# Side-chain preferences at a minibinder interface with a GTA-gp10 family protein

The target was a GTA-gp10 family protein from Bacillaceae, possibly a single domain of it. Its site combined a helix near the C-terminus, a neighbouring hydrophobic patch and a partly looped flank. The 94-residue minibinder faced this site mainly through its third and fourth helices.

Target sequence: MAKTANKERGESKLVLGEKEYTLRYDLNALVELEEKLGVPLSEMGKIQITIKNVRSMLWAGVIHQEPEITEREIGSYVDMENMEEVQTAITGAFSKVSTKN

Starting binder: SNLTKSDKQQLREAIKDLKKIIKKNKKQGKKDLAKAYEDLLKAVENMLKGGKKEAEKVREKVAKTIEVSHKTPNSPILLALTKLAMMVIVLANQ

Structure prediction before any mutation:
Amino acid sequence: MAKTANKERGESKLVLGEKEYTLRYDLNALVELEEKLGVPLSEMGKIQITIKNVRSMLWAGVIHQEPEITEREIGSYVDMENMEEVQTAITGAFSKVSTKN
Amino acid sequence: SNLTKSDKQQLREAIKDLKKIIKKNKKQGKKDLAKAYEDLLKAVENMLKGGKKEAEKVREKVAKTIEVSHKTPNSPILLALTKLAMMVIVLANQ
């Protein structure tokens, strides 16, 4: 039963290419995203949701699993066919960040 | 105490977008999705009135809406949901 717990840590699963990624937005991911977008964390809700920003958000969500992956590498798997799936997974991961207790 | 003028403006914009999507989904007969957006709308309206303390309920309703929506094709509402989720995470980390 142990492996099921890793899939449920407030995360979204996403298959890109031949690899399964777990999107997680912990504090480190948010710090990295802040630096990548050039906006303070307190203003993240105001950014435009563009393809470029979605790629940055995707990148920040996967670095916990793939610390050396570049935005270009992970972004190469995003296209118009899966853009909504990618954005949905990102939003799901954001919405599953526990703020209780 | 806790919502900036900018935060409140974002919530008002989300309310406007949610009302449009609820109307559209009802016209299309998508009752479960319309219900989820109505619950989210109420949570956002409560947050506008009650401030940061209501943000956790908004987060929960965004999560539920994502679960119900499955794969909503190229929807402006997905954009609005993303912005709400980001805003709530930001507030939770202050």

Binding was never measured, and all structures and outcomes described here were computed predictions. Each mutant was made from the best design so far, called the reference, and compared with it.

## Helix 4 and its surroundings

T82Q left predicted affinity about the same. In helix 4, Thr82 had formed hydrogen bonds with target Gln87 and Thr91. Glutamine kept the first bond and still rested against Thr91, suggesting that another polar side chain could serve here. The reference kept threonine.

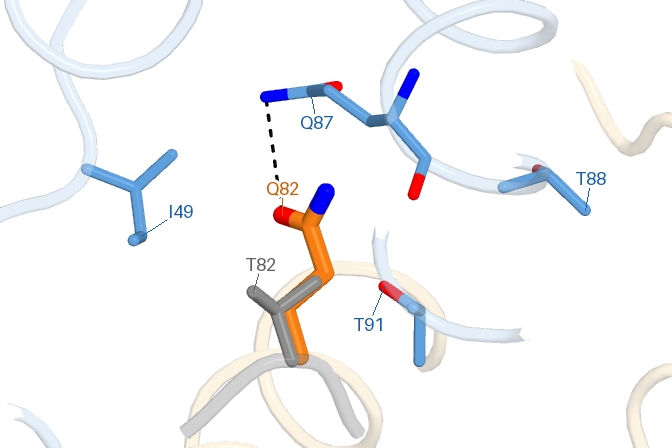
T82Q near target Ile49, Gln87, Thr88 and Thr91, with the old side chain gray, the new one orange and target residues blue. Throughout, dashed lines are the polar contacts of just the one model drawn; a bond that most other predictions lack is treated as absent in the text.

K83E/I89K was a poorer predicted binder. On helix 4, Lys83 had only grazed target Gly45 and Ile47, whereas Ile89 had nestled against Leu30, Phe94 and Val97. The mutant could not be placed reliably. Burying a lysine charge among hydrophobic residues was a plausible cost, but the two edits were not separated.

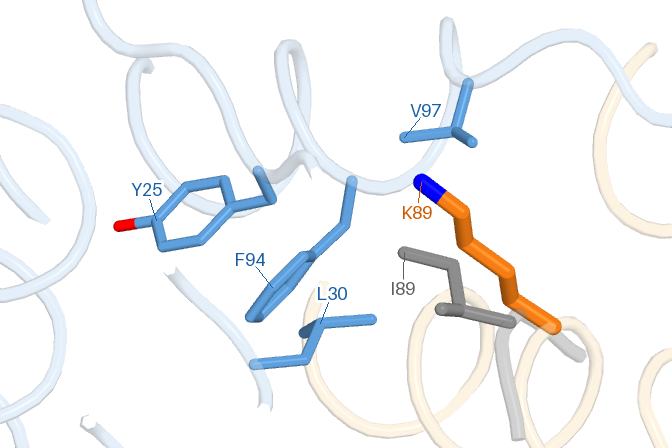
I89K laid onto the earlier design's pose, beside target Tyr25, Leu30, Phe94 and Val97.

S75H was neutral in the calculation. Ser75, in the loop before helix 4, had made marginal contact with target Glu84 and probably contributed little. The histidine's contacts were uncertain, and serine stayed.

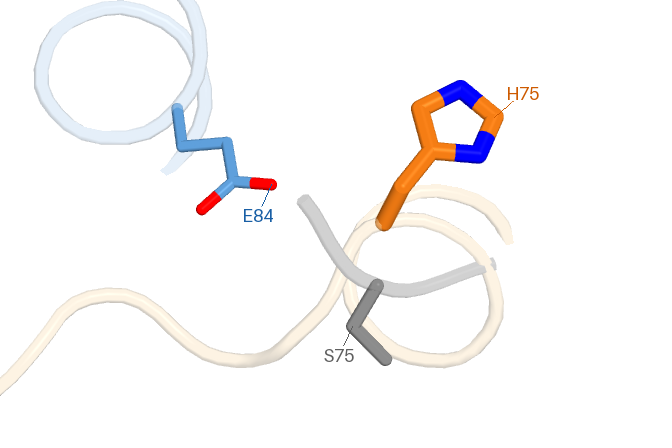
S75H beside target Glu84.

With M86G, the modelled interface deteriorated. Met86 had reached from helix 4 into the patch formed by target Met44, Ile47, Met57 and Phe94. No dependable arrangement emerged for the mutant, but glycine would be expected to leave this patch uncovered and might also loosen the helix.

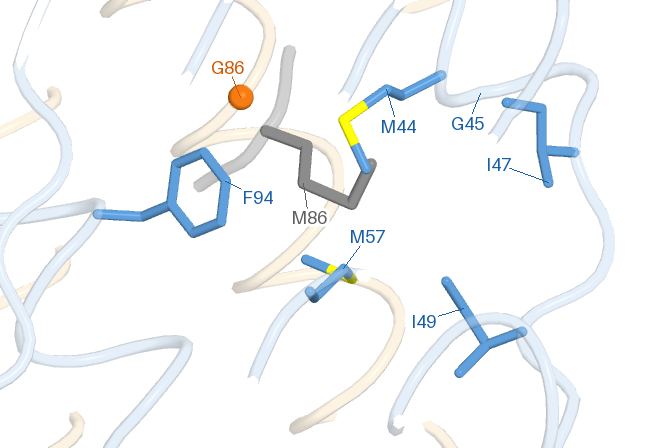
M86G among target Met44, Ile47, Met57 and Phe94.

S6K brought a predicted loss. Ser6, in helix 1, had been hydrogen-bonded to target Lys46. Repulsion between the two lysines was a possible cause, although the mutant's geometry was too uncertain to confirm it.

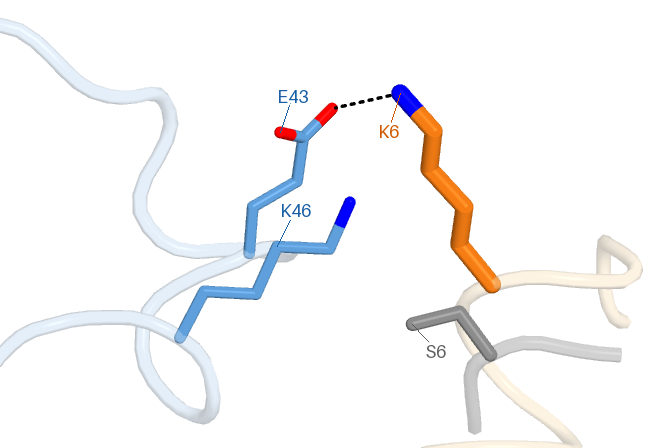
S6K near target Glu43 and Lys46.

A85L made little difference to predicted affinity and was not retained. Ala85, in helix 4, had lain against target Phe94. Leucine preserved the hydrophobic character, but how its extra bulk fitted remained unresolved.

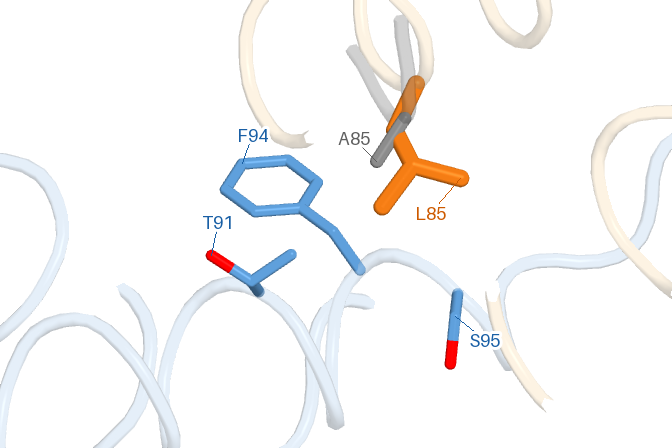
A85L beside target Thr91, Phe94 and Ser95.

I89H increased predicted affinity, and this mutant became the reference. Histidine kept the isoleucine's contacts with target Leu30 and Phe94, exchanged Val97 for Tyr25, and formed hydrogen bonds to the backbone of Tyr25 and Phe94. Elsewhere, binder Arg59 reached target Val97, and binder Asn93 met target Leu30. Unlike lysine, histidine is often uncharged, and its ring apparently suited a hydrophobic recess that also offered polar backbone groups.

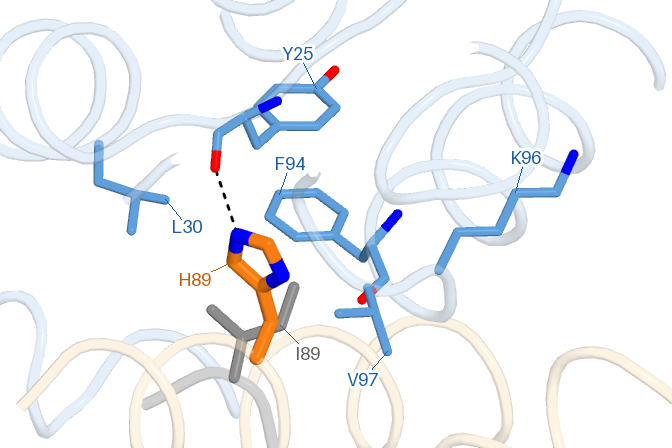
I89H among target Tyr25, Leu30, Phe94, Lys96 and Val97.

## The interface margins and the loop before helix 4

L81K caused a large predicted loss. Leu81, in helix 4, had only brushed target Thr91, and the mutant had no reliable placement. So light a contact did not explain the result; the leucine may instead have supported the binder's own fold.

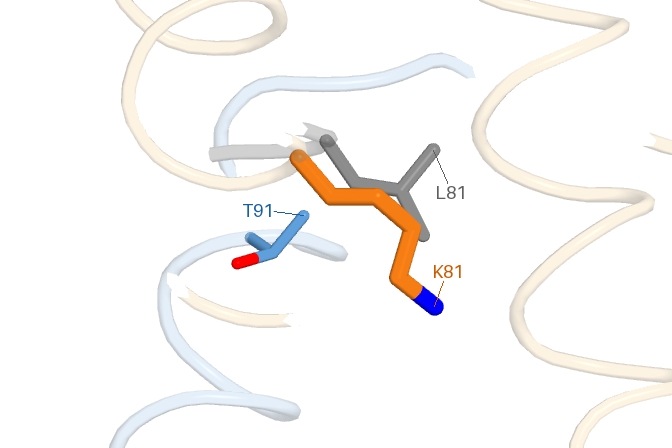
L81K beside target Thr91.

A14L was disfavored by the calculation. Neither side chain at this helix 1 position touched the target consistently. Binder Ala85 gained contact with target Ser95, while binder Asn93 parted from target Leu30, hinting that the added bulk acted indirectly through the arrangement of the helices.

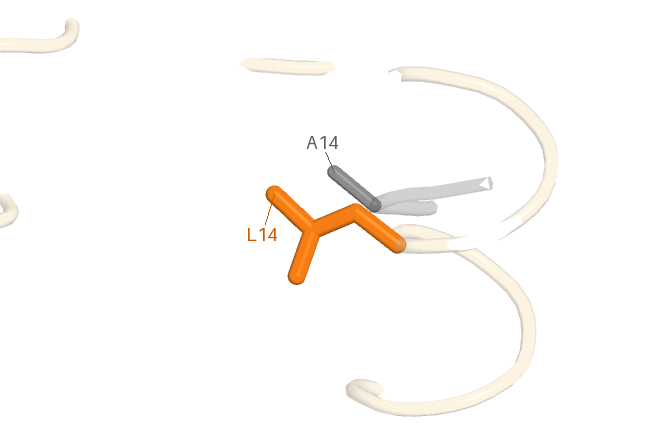
A14L, with no target residue close enough to be drawn.

For T72N, predicted affinity decreased. The binder's loop residue Thr72 had leaned on target Glu84, Glu85 and Thr88. Asparagine lacks threonine's methyl group and may have fitted this surface less well, though its contacts could not be established.

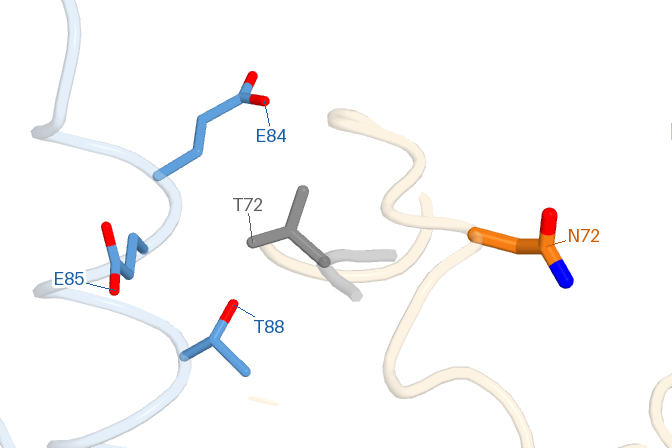
T72N laid onto the earlier design's pose, near target Glu84, Glu85 and Thr88.

L78P produced a large predicted gain and was carried forward. Leu78, at the end of the loop, had touched target Glu84, Gln87 and Thr88, whereas Pro78 made a hydrogen bond to Gln87 through its backbone. The binder also shifted. Its Gln10 bonded to the backbone of target Ser42 and touched Glu43, and its Pro76 met target Glu84. In exchange, binder Arg59 lost its bond to the target's Ser95 backbone and its contact with Val97, and binder Ala85 left target Phe94. Proline restricts the backbone and may have held the loop in a shape suited to this placement.

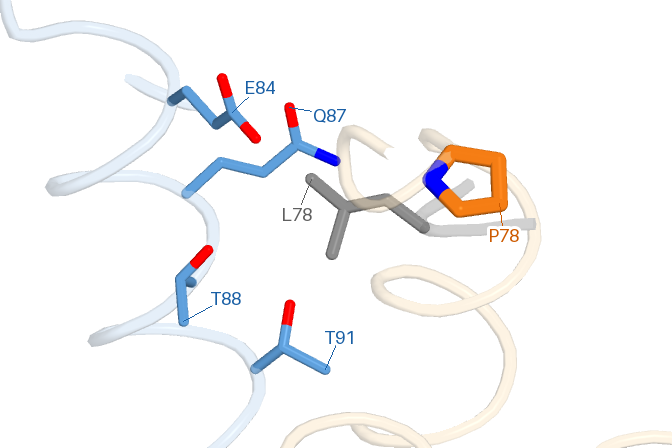
L78P near target Glu84, Gln87, Thr88 and Thr91.

## Helices 3 and 4 against the target

P76Y/V90W was a poorer predicted binder than the reference. In the loop, Tyr76 kept the proline's contact with target Glu84. In helix 4, Trp90 reached target Leu30 and Ser42 as well as the valine's partner, Leu41, and binder Gln10 gained a hydrogen bond to the backbone of target Met44. These added contacts did not explain the loss, which could not be assigned to either edit.

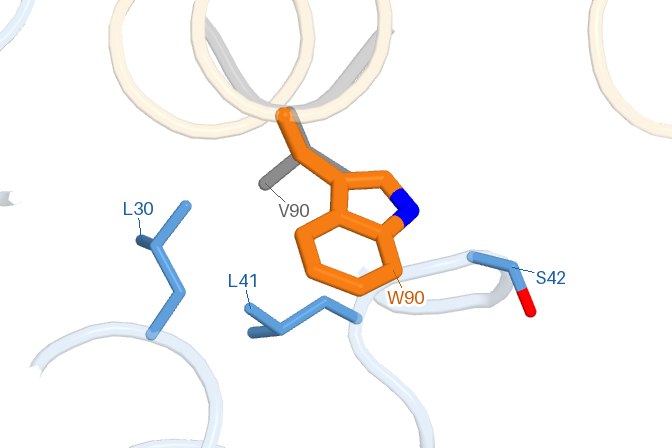
V90W beside target Leu30, Leu41 and Ser42.

With V62A/T82W, the modelled interface deteriorated sharply. Val62, in helix 3, had touched target Ser95, and binder Thr82 had bonded to target Gln87 and Thr91. The mutant's position was poorly defined. Tryptophan may have been too bulky where glutamine had been tolerated, but trimming the valine could also have contributed.

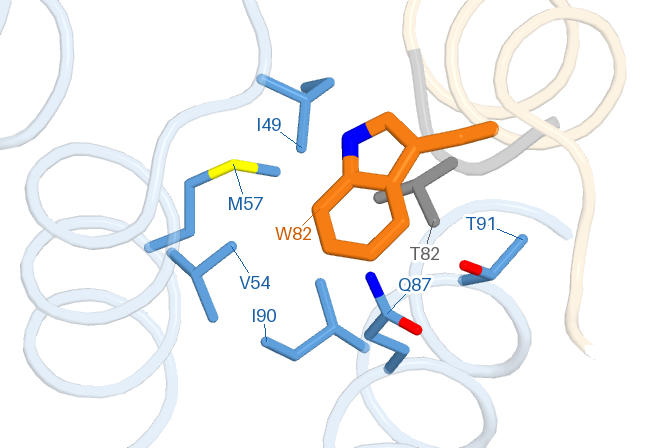
T82W among target Ile49, Val54, Met57, Gln87, Ile90 and Thr91.

R59L was favored by the calculation and entered the reference. Both side chains at this helix 3 position lay against target Ser95. Binder Met86 and Met87 gained contacts with target Ile47 and Gly45, respectively, while hydrogen bonds from binder Pro78 to target Gln87 and from binder Lys83 to target Gly45 disappeared. The benefit may therefore have come from a resettling of the wider interface.

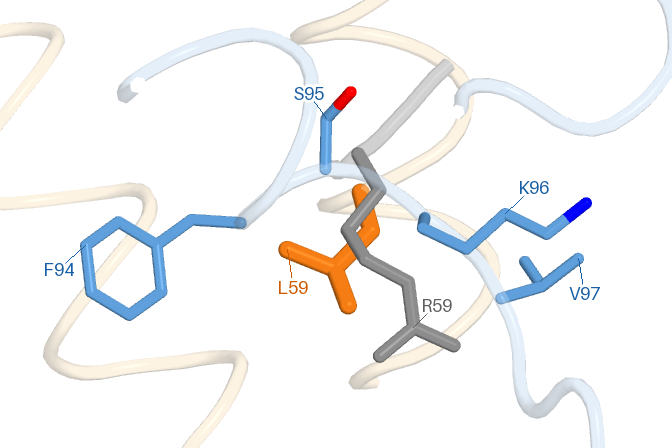
R59L near target Phe94, Ser95, Lys96 and Val97.

A85M greatly decreased predicted affinity. By now, binder Ala85 only skimmed target Thr91 and Phe94, and no trustworthy complex was obtained with methionine. Crowding was a possible cause. Because leucine had been tolerated earlier, any such limit presumably depended on side-chain shape or on the binder's shifted position.

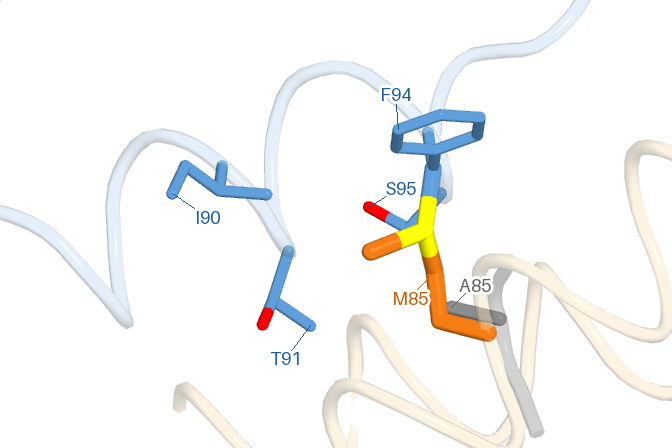
A85M beside target Ile90, Thr91, Phe94 and Ser95.

## The target flank from Ser42 to Ile49

L79P/K83N was a better predicted binder and became the reference. At the start of helix 4, Pro79 kept the leucine's contact with target Ile49 but not with Gln87. Asn83 touched target Gly45 and Ile49, as lysine had, and added hydrogen bonds to the backbone of Met44 and Ile47. Binder Thr82 and Val90 gained contacts with target Ile49 and Leu30, respectively, while binder Ser6 lost its bond to target Lys46 and binder Gln10 its packing against target Gly45. An amide can both donate and accept hydrogen bonds, and proline suits a helix's first turn, so either edit or both might have helped.

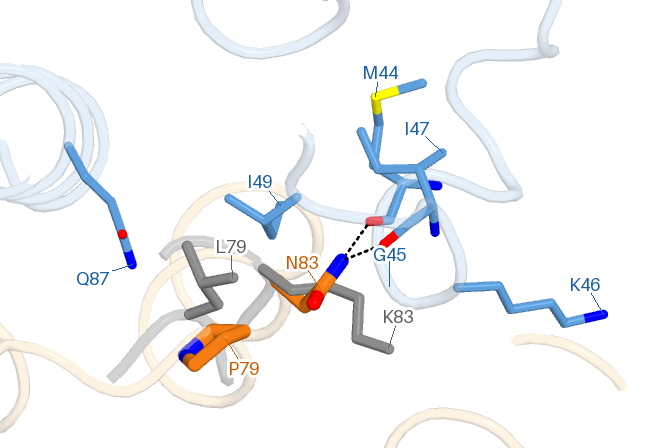
L79P/K83N near target Met44, Gly45, Ile47, Ile49 and Gln87.

S6G left predicted affinity essentially unchanged, and the reference stood. Binder Ser6 had by then bonded to target Glu43, whereas glycine made no lasting contact. Binder Ala85 regained target Phe94, and binder Gln10 lost target Lys46. The serine's bond thus seemed dispensable, suggesting that the earlier loss with lysine reflected charge or size.

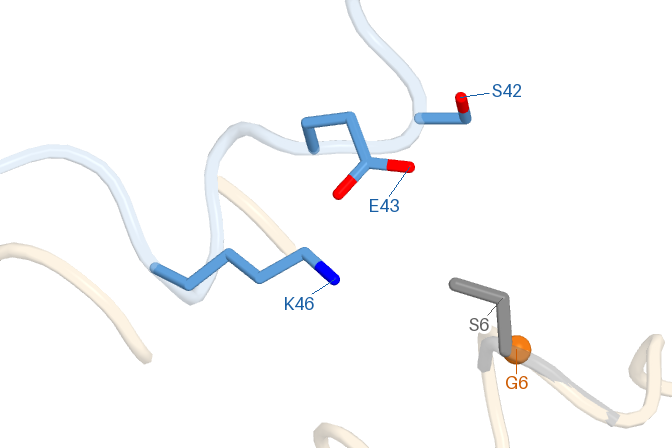
S6G near target Ser42, Glu43 and Lys46.

## The interface as a whole

The best design carried R59L/L78P/L79P/K83N/I89H. It was a far better predicted binder than the start, and its interface was modelled with confidence.

Final binder: SNLTKSDKQQLREAIKDLKKIIKKNKKQGKKDLAKAYEDLLKAVENMLKGGKKEAEKVLEKVAKTIEVSHKTPNSPIPPALTNLAMMVHVLANQ

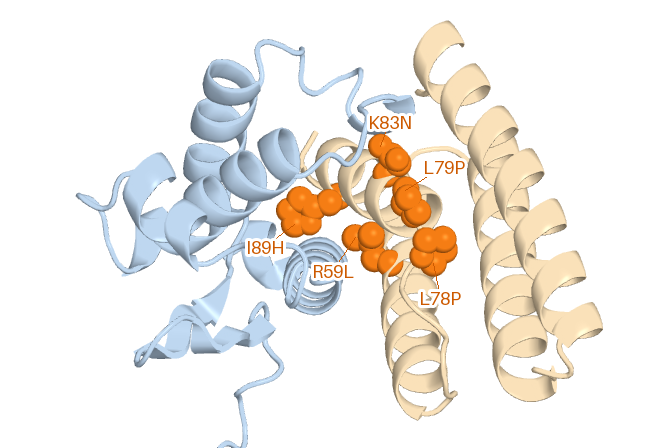
The final complex, with the target pale blue, the binder pale orange and side chains that differ from the start as orange spheres.

The predictions favored a binder whose helix 4 combined hydrophobic packing with hydrogen bonds to the target's backbone. Nonpolar Met86 and Val90 covered the hydrophobic surface, while His89 supplied a ring able both to pack and to bond. Uncharged polar side chains at binder positions 82 and 83 engaged target Gln87, Thr91 and the flank's backbone. Around this centre, the calculation preferred leucine at 59, proline at 78, and proline at 79 together with Asn83.

Lysine at binder positions 6 and 81 was disfavored, as were glycine at 86, methionine at 85, leucine at 14 and asparagine at 72. The predictions also argued against the charged pair K83E/I89K and the tryptophan-bearing pairs P76Y/V90W and V62A/T82W, though only as combinations.